Designing a small binder for a cytochrome c

The target is cytochrome c from a Trueperaceae bacterium, possibly a single domain of it: MRLVVERGVDLAIAPPAEPVPDEPGVMVAEVDGAAVYTAQCAACHQANGAGIPSAFPPLAGHVGDLYAADTEYLVDVMLYGLQGQIVVAGVSYNGLMPAFGQLSDDEIAAVLNHVLSAWGDADELGDAFVPYAPEDVAEQRGLGLTASDVLQARNALDLD

The starting design is a 63-residue minibinder: SDDDEDSEEIRELLEIIEEFNKAMLERAEKATPEELPELQKIAIAFPKEMGPKYNELLAKAKN

Structure prediction before any mutation:
Amino acid sequence: MRLVVERGVDLAIAPPAEPVPDEPGVMVAEVDGAAVYTAQCAACHQANGAGIPSAFPPLAGHVGDLYAADTEYLVDVMLYGLQGQIVVAGVSYNGLMPAFGQLSDDEIAAVLNHVLSAWGDADELGDAFVPYAPEDVAEQRGLGLTASDVLQARNALDLD
Amino acid sequence: SDDDEDSEEIRELLEIIEEFNKAMLERAEKATPEELPELQKIAIAFPKEMGPKYNELLAKAKN
């Protein structure tokens, strides 16, 4: 996954990979929304977003309804987690989604945009879908919610 | 009379995952902020083991 970036400093053959002005003091973070999803979310929600019945709820085909009901809710789930019982498409789930507040605002925005786009939810939303920006995440980060507060917010969405 | 073993294997796996979820919920309620990263690693690693098993059993059972 890593390529040697070239500079023209050495006379060796420079690969035609992306020319990289180096990012100061860091390895290039090649994580984007799909990469964040694979690293942080797919273990539970699966690569196809379908989850595992009664164990890990689906995202595909469901996150669009959550977004339409409350655009802030998905950000709050990522920042603060969700714990307790929910029902998704008639199936009960009772457990913990851990908080991912240690992810950057850019990473959280990117992964949410990925899950909304990957399985047709954004297409169903049409013009109602506006991709998250890091500022949307930053706004919610100051709220100090608990995972129980997030459960209450979900219950208020009235998705049935 | 038929595919009870496949259904039983799926049920047993789901029970294991559900017990894992319950245990993780209990641990998270007691965790300090310093403990949460390790819980998060566990919460991700366990389904990486169980997801392929679930998908394999589901494929066997679908007829």

Every structure here, and every verdict on whether binding rises, falls or holds, comes from computation rather than measurement.

1. What happens when the binder takes Leu14Val and Leu25Phe in its first helix and Gln40Ile in its second? The starting design has no reliable placement on the target, so the old residues have no known partners. The variant scores about level with it and is not kept. Its placement is just as uncertain, leaving no contacts to interpret.

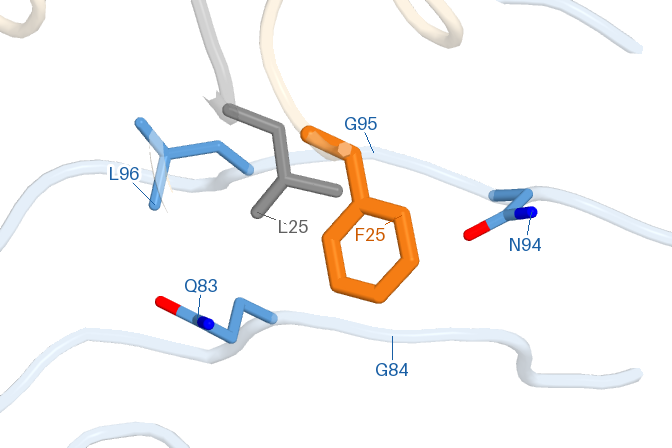
The binder's Leu25Phe is shown with the target's Gln83, Gly84, Asn94, Gly95 and Leu96; in close-ups the old side chain is gray, the new one orange and the target's residues blue. Dashes in these pictures mark polar contacts in a single prediction; the description keeps to bonds found in a majority of the models.

2. How does the starting design respond to Gln40Asn and Pro47Phe, both in the second helix and both without known partners? It comes out behind in the prediction, and the pair is dropped. The model still cannot settle on a binding position, so contacts offer no explanation.

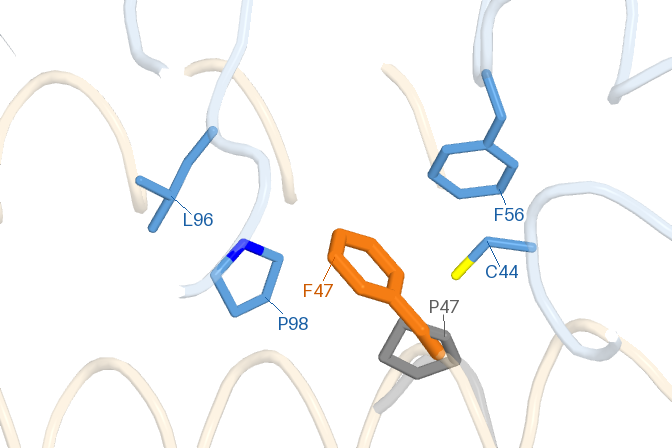
Pro47Phe is shown near the target's Cys44, Phe56, Leu96 and Pro98, with the old binder superimposed on the new pose.

3. Does Leu14Ile alone, which only moves a branch in a side chain with no known partner, make a difference? The variant is predicted to bind more tightly and becomes the best design so far. It now has a well-defined position, with the binder's Ile14 against the target's Ile52. Isoleucine's shape may suit this nonpolar neighbor, though one contact hardly explains why the whole binder settles.

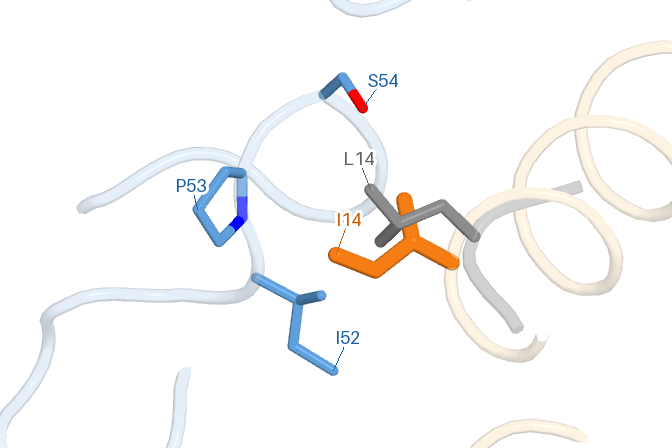
Leu14Ile is shown with the target's Ile52, Pro53 and Ser54.

4. What about Ala23Glu, Gln40Lys and Ile44Met together? The binder's Ala23, in the first helix, has no lasting contact, while its Gln40 and Ile44 rest on the target's Pro98. The trio scores above the best design so far and is carried forward. Glu23 stays out of the interface, but Lys40 and Met44 both reach the target's Phe100 as well as Pro98, and Lys40 hydrogen-bonds to the target's Gln102 and Ala99 backbone. The binder's Ala28 also meets the target's Leu96, while its Ala43 leaves Pro98. Longer side chains probably cover this loop better, although the credit cannot be divided.

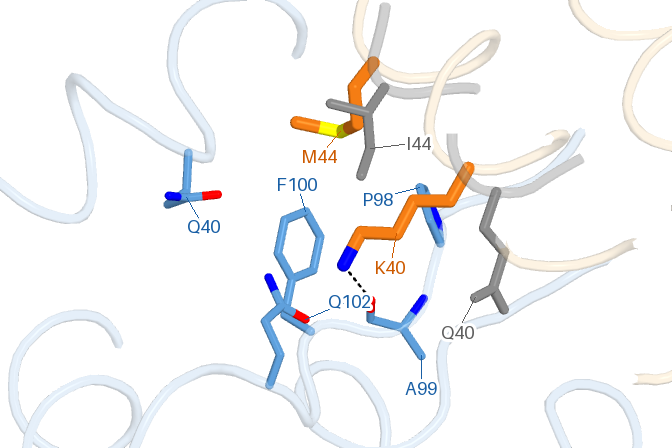
Gln40Lys and Ile44Met are shown with the target's Gln40, Pro98, Ala99, Phe100 and Gln102.

5. How does Glu18Leu fare, given that the first helix's Glu18 lies against the target's Ser54 and hydrogen-bonds to it? Predicted binding is essentially unchanged, and Glu18 stays. Leucine loses the hydrogen bond but touches the target's Ala55 as well as Ser54, so extra nonpolar contact may offset the loss.

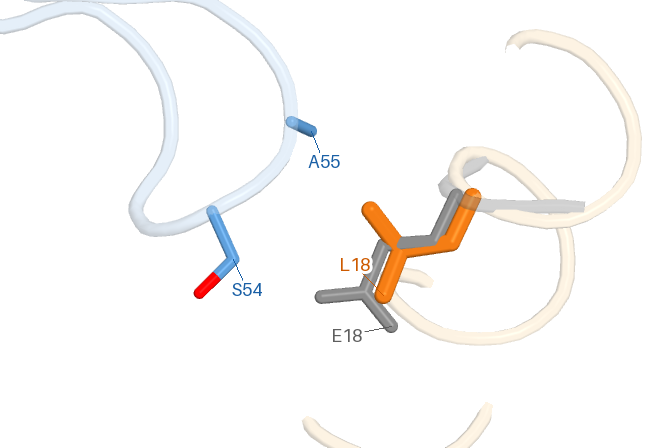
Glu18Leu is shown with the target's Ser54 and Ala55.

6. What follows from Ile14Lys and Leu25Asp in the first helix? The binder's Ile14 touches the target's Ile52, and its Leu25 lies across the target's Gln83, Gly84, Asn94 and Gly95. The variant is far inferior by the score and is discarded. Lys14 shifts to the target's Pro53, while Asp25 hydrogen-bonds to Gln83 and the Gly84 backbone and still touches Gly95. Charged groups are costly to take out of water, and the new bonds probably do not repay that cost or the lost nonpolar packing.

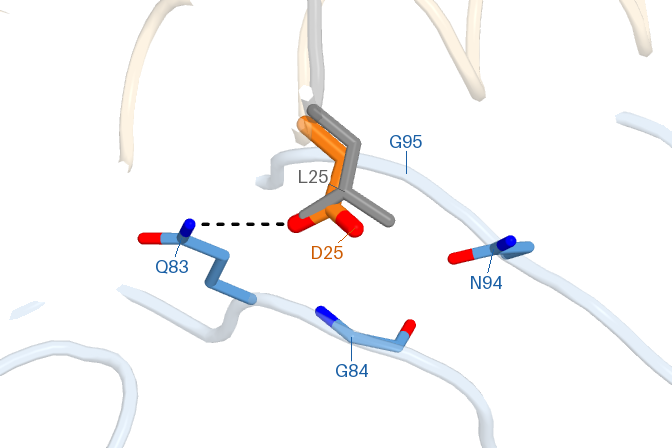
Leu25Asp is shown with the target's Gln83, Gly84, Asn94 and Gly95.

7. Where do Met24Pro, Glu29Gln and Lys40Met lead? In the first helix, Met24 rests on the target's Leu96 and Glu29 grazes its Gln83, while the binder's Lys40 holds the target's loop from Pro98 to Gln102. The result comes out far behind in the prediction and is not kept. No dependable placement remains. Proline may disrupt the helix, and methionine cannot make lysine's hydrogen bonds, so there is more than one plausible cause.

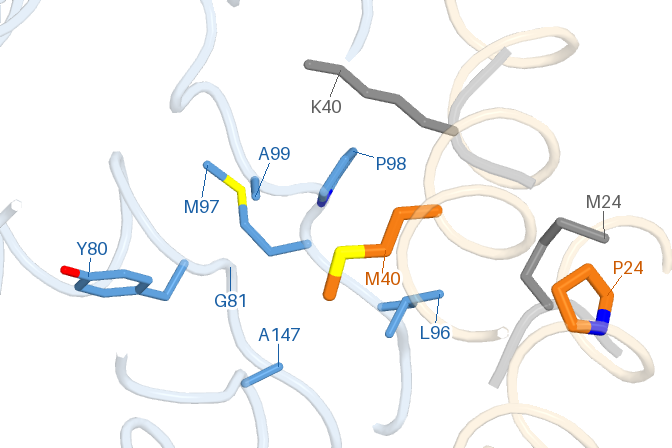
Lys40Met and Met24Pro are shown with the target's Tyr80, Gly81, Leu96, Met97, Pro98, Ala99 and Ala147.

8. What does Glu18Gly do, removing the side chain that bonds to the target's Ser54? The design is predicted to bind much more weakly, so Glu18 remains. Gly18 makes no lasting contact, and the binder's Leu25 loses the target's Gly84. Since leucine was tolerated here, the likely problem is lost packing or glycine's loosening of the helix, more than the missing hydrogen bond.

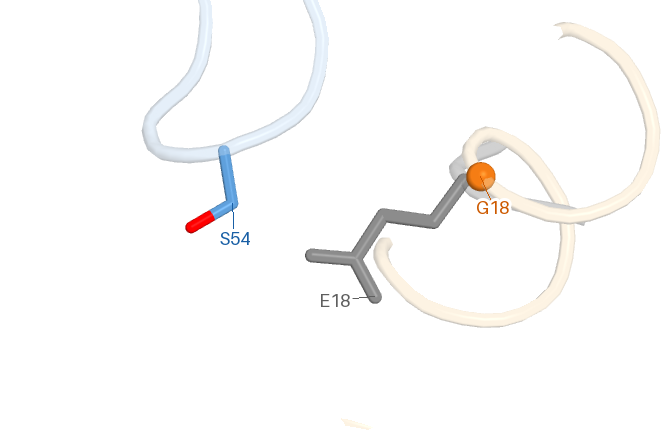
Glu18Gly is shown with the target's Ser54.

9. And Glu18Ile with Asn55Ala? The binder's Glu18 still bonds to the target's Ser54, and Asn55, in the second helix, just brushes the target's Gln46. This pair is superior by the score and joins the best design so far. Ile18 covers the target's Ser54 and Ala55, and the binder's Ala55 still only brushes Gln46. The binder's Ala28 and Lys48 lose their packing on the target's Leu96 and Ala43, respectively. Leucine reached the same partners without a gain, so isoleucine's shape or alanine's preference for helices may be responsible.

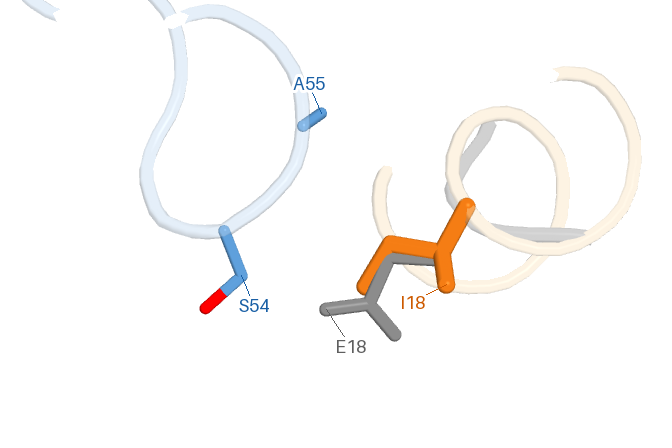
Glu18Ile is shown with the target's Ser54 and Ala55.

10. How do Ala43Gln, Pro47Met and Lys48Ala affect the second helix? The binder's Ala43 skims the target's Leu96 and Pro98, its Pro47 sits on the target's Ala43, Cys44 and Phe56, and its Lys48 skims the target's Ala39 and Ala43. The variant comes out ahead in the prediction, and all three replacements are kept. Gln43 hydrogen-bonds to the target's Leu96 backbone, Met47 keeps proline's partners, and Ala48 remains marginal. Among smaller shifts, the binder's Ile14 gains the target's Pro53, Ala28 regains Leu96, and Met44 leaves Pro98. The new bond and a flexible nonpolar residue in place of a helix-straining proline may both help.

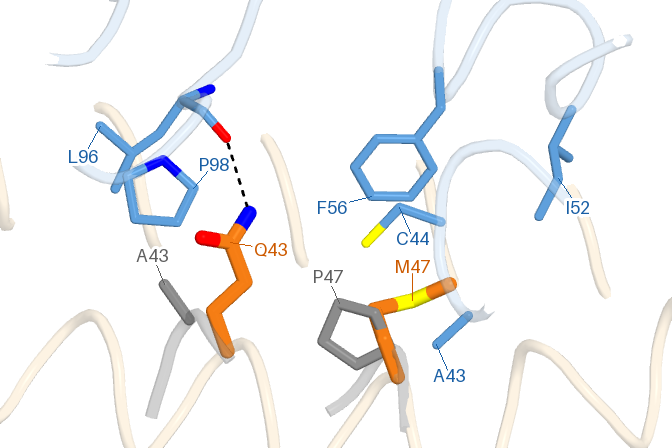
Pro47Met and Ala43Gln are shown with the target's Ala43, Cys44, Ile52, Phe56, Leu96 and Pro98.

11. What comes of Lys40Met, Gln43Lys and Ala48Val in the same helix? The binder's Lys40 bonds to the target's Ala99 and Gln102, its Gln43 bonds to the target's Leu96, and its Ala48 grazes the target's Ala43. The variant scores far below the best design so far and is set aside. Lys43 keeps the backbone bond and adds the target's Pro98, and Val48 remains marginal. Met40 touches the target's Leu96 and Pro98 but loses Phe100 and the hydrogen bonds. The binder's Met44 also leaves the target's Gln40 and Phe100, and its Leu25 leaves Gly84. A loosened hold around Phe100 is a likely cause.

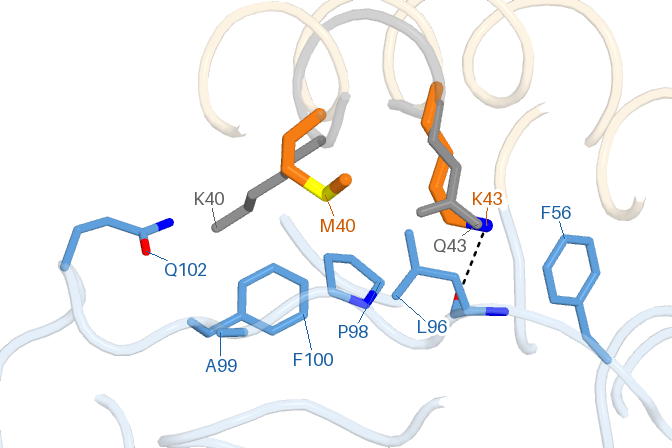
Lys40Met and Gln43Lys are shown with the target's Phe56, Leu96, Pro98, Ala99, Phe100 and Gln102.

12. What is the effect of Met47Lys with Tyr54Trp? Both old residues lie in the second helix, Met47 on the target's Ala43, Cys44 and Phe56, and Tyr54 on its Gln46, Ile52 and Pro53. Predicted binding is much weaker, and neither replacement is kept. The binder's placement becomes uncertain, perhaps because lysine brings a charge to a nonpolar patch or because tryptophan is too bulky.

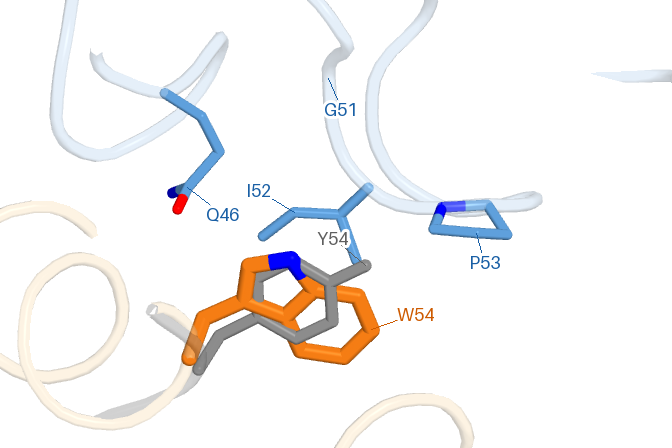
Tyr54Trp is shown near the target's Gln46, Gly51, Ile52 and Pro53, with the variant superimposed on the earlier design's pose.

13. How do Asn21Gln in the first helix and Gln43Ile in the second fare, when the old residues hydrogen-bond to the target's backbone at Ala55 and Leu96, respectively? The prediction is about a tie, and the best design so far stands. Gln21 bonds to both backbone sites and touches the target's Phe56 and Gly95, while Ile43 packs against Leu96 and Pro98. The binder's Ile17 takes over the target's Ile52 from Ile14. The Leu96 bond has in effect changed hands, which may explain the balance.

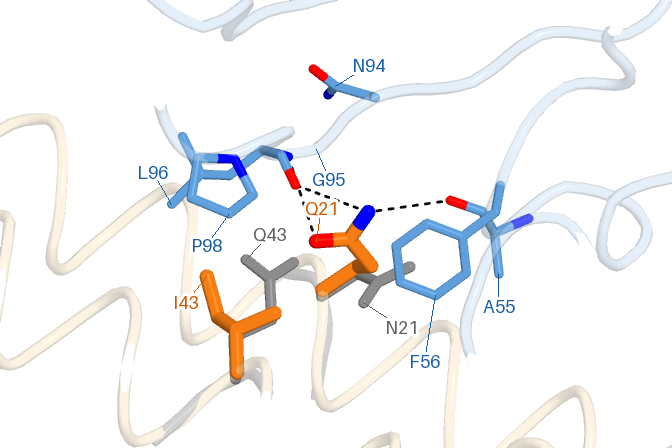
Asn21Gln and Gln43Ile are shown with the target's Ala55, Phe56, Asn94, Gly95, Leu96 and Pro98.

14. Does Arg27Leu matter, at a first-helix position with no lasting target contact? The variant scores about the same and is not adopted. Leu27 also stays clear of the target, which probably explains the tie, although the binder's Leu25 loses the target's Gly84.

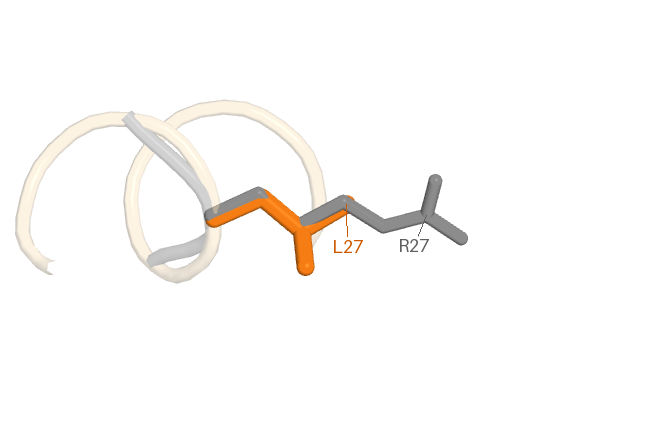
Arg27Leu is shown, with no target residue near enough to draw.

15. What about Ile14Arg, Glu29Arg and Lys40Asn? The binder's Ile14 covers the target's Ile52 and Pro53, its Glu29 grazes the target's Gln83, and its Lys40 spans the target's Pro98, Ala99, Phe100 and Gln102. The variant is inferior by the score and is dropped. Arg14 keeps isoleucine's partners and Arg29 stays peripheral, but Asn40 touches only Pro98. The binder's Ile17 and Tyr54 also lose the target's Ala55 and Pro53, respectively. Asparagine seems too short to stand in for lysine, though the arginines may contribute.

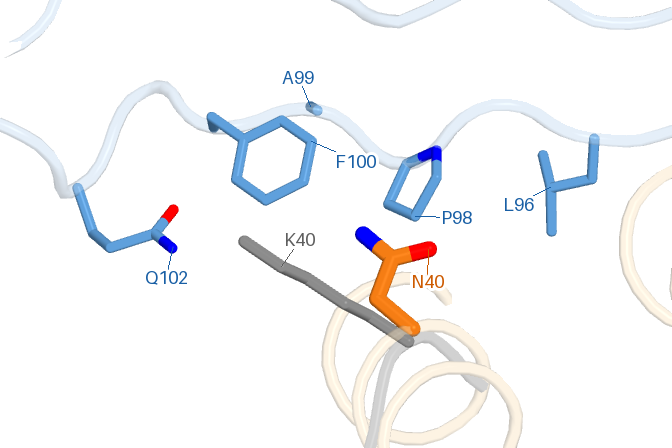
Lys40Asn is shown with the target's Leu96, Pro98, Ala99, Phe100 and Gln102.

16. What results from Ile14Met, Asn21Tyr and Gln43Leu? The binder's Ile14 rests on the target's Ile52 and Pro53, while its Asn21 and Gln43 bond to the target's backbone at Ala55 and Leu96. The design comes out far behind in the prediction and is discarded. It has no trustworthy placement. Unlike glutamine in step 13, tyrosine at 21 may crowd the site and fail to take over the bond that position 43 gives up.

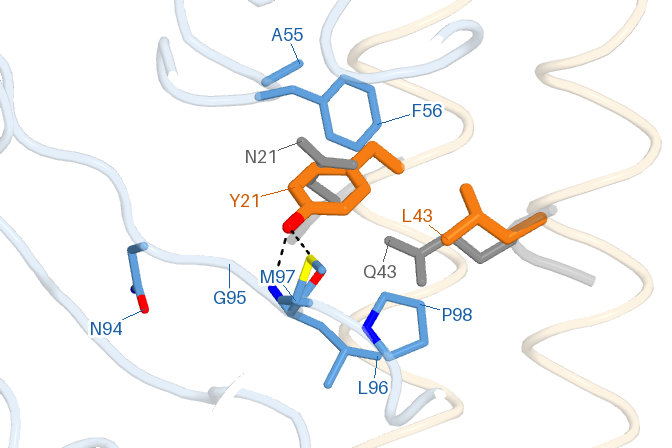
Asn21Tyr and Gln43Leu are shown with the target's Ala55, Phe56, Asn94, Gly95, Leu96, Met97 and Pro98.

17. How does the first helix take Ile17Arg, Asn21Glu and Ala28Met? Its Ile17 lies on the target's Ala55 and Phe56, its Asn21 bonds to that Ala55's backbone, and its Ala28 touches the target's Leu96. The variant is predicted to bind far more weakly and is not carried forward. The model no longer places it reliably. Arginine puts a charge on a nonpolar surface, charged glutamate cannot donate a hydrogen bond as asparagine can, and methionine may crowd Leu96; any of these could be responsible.

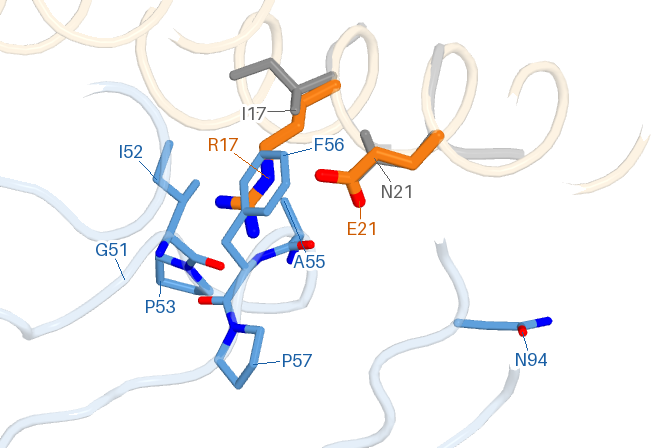
Ile17Arg and Asn21Glu are shown near the target's Gly51, Ile52, Pro53, Ala55, Phe56, Pro57 and Asn94, with the variant superimposed on the earlier design's pose.

18. Where do Met47Asp, Gly51Asn and Tyr54Met leave the design? Along the second helix, Met47 covers the target's Ala43, Cys44 and Phe56, Gly51 skims its Ala43 and Gln46, and Tyr54 lies on its Gln46, Ile52 and Pro53. The variant scores far below the best design so far and is dropped. Its position on the target is unresolved. As in step 12, a charge at 47 coincides with the loss of tyrosine at 54, so their effects cannot be separated, and Asn51 may add crowding.

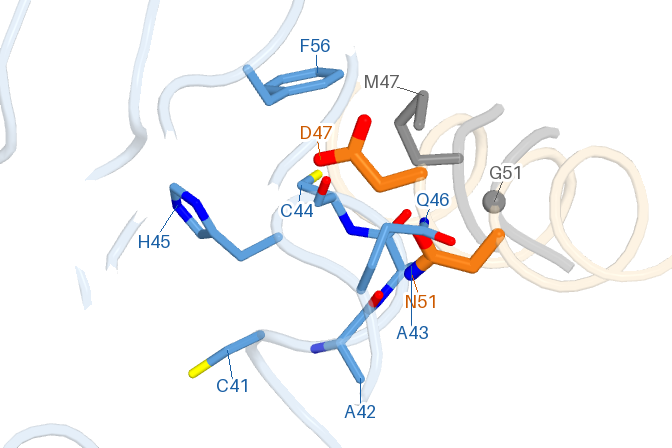
Met47Asp and Gly51Asn are shown near the target's Cys41, Ala42, Ala43, Cys44, His45, Gln46 and Phe56, with the variant superimposed on the earlier design's pose.

19. What do Pro33Gly, early in the second helix, and Asn63Gln, at the binder's tail, change? Neither old residue has a lasting target contact. Predicted binding holds about level, and the pair is not kept. The new residues also stay off the target, the likely reason for the tie.

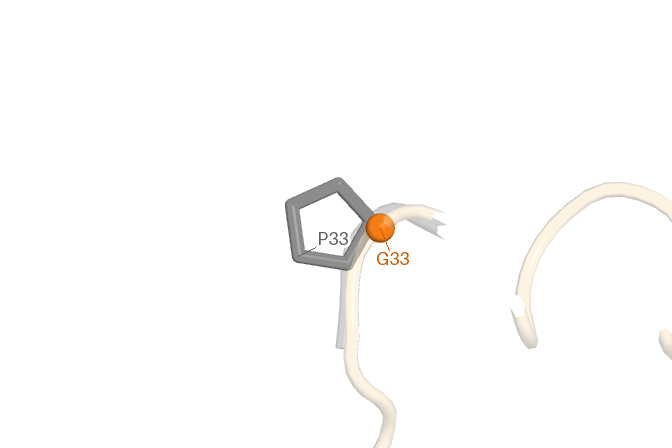
Pro33Gly is shown, with no target residue near enough to draw.

The best design overall is the one from step 10, which combines Leu14Ile, Glu18Ile, Ala23Glu, Gln40Lys, Ala43Gln, Ile44Met, Pro47Met, Lys48Ala and Asn55Ala. It scores far above the start and has a confidently modelled interface: SDDDEDSEEIRELIEIIIEFNKEMLERAEKATPEELPELKKIQMAFMAEMGPKYAELLAKAKN

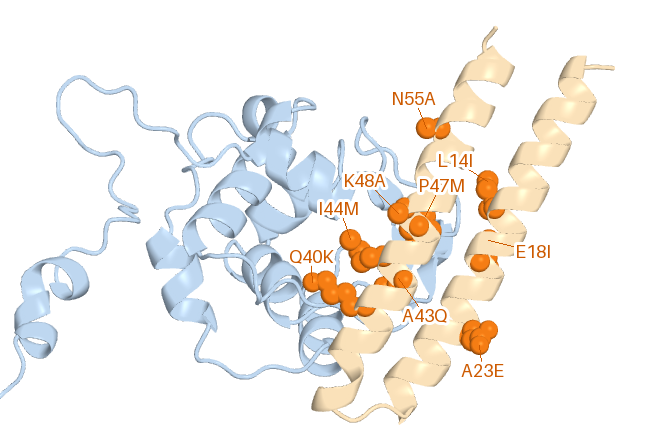
The whole final complex is shown with the target in pale blue, the binder in pale orange and the side chains that differ from the start as orange spheres.

Against this target, the predictions favor two helices presenting mostly nonpolar side chains, with a few polar ones placed to make hydrogen bonds. On the binder's first helix, they favor isoleucines at 14, 17 and 18 over the target's loop from Ile52 to Phe56, Leu25 against the target's Gln83, Gly84, Asn94 and Gly95, and a small Ala28 beside its Leu96. Binder position 21 suits an amide side chain that can bond to the target's Ala55 backbone.

On the second helix, they favor Lys40, long enough to lie along the target's Pro98 and Phe100 and bond to Ala99 and Gln102. The binder's Met44 covers the target's Gln40 and Phe100, its Met47 the target's Ala43, Cys44 and Phe56, and its Tyr54 the target's Gln46, Ile52 and Pro53. The binder's Gln43 bonds to the target's Leu96 backbone, though isoleucine serves about as well when paired with Gln21.

The predictions disfavor glycine at binder position 18. Less certainly, since these replacements came in groups, they disfavor charges at 14, 17, 21, 25 and 47, tyrosine at 21, proline at 24, and giving up Lys40 or Tyr54. The replacements tried at 27, 33 and 63, away from the target, make little predicted difference.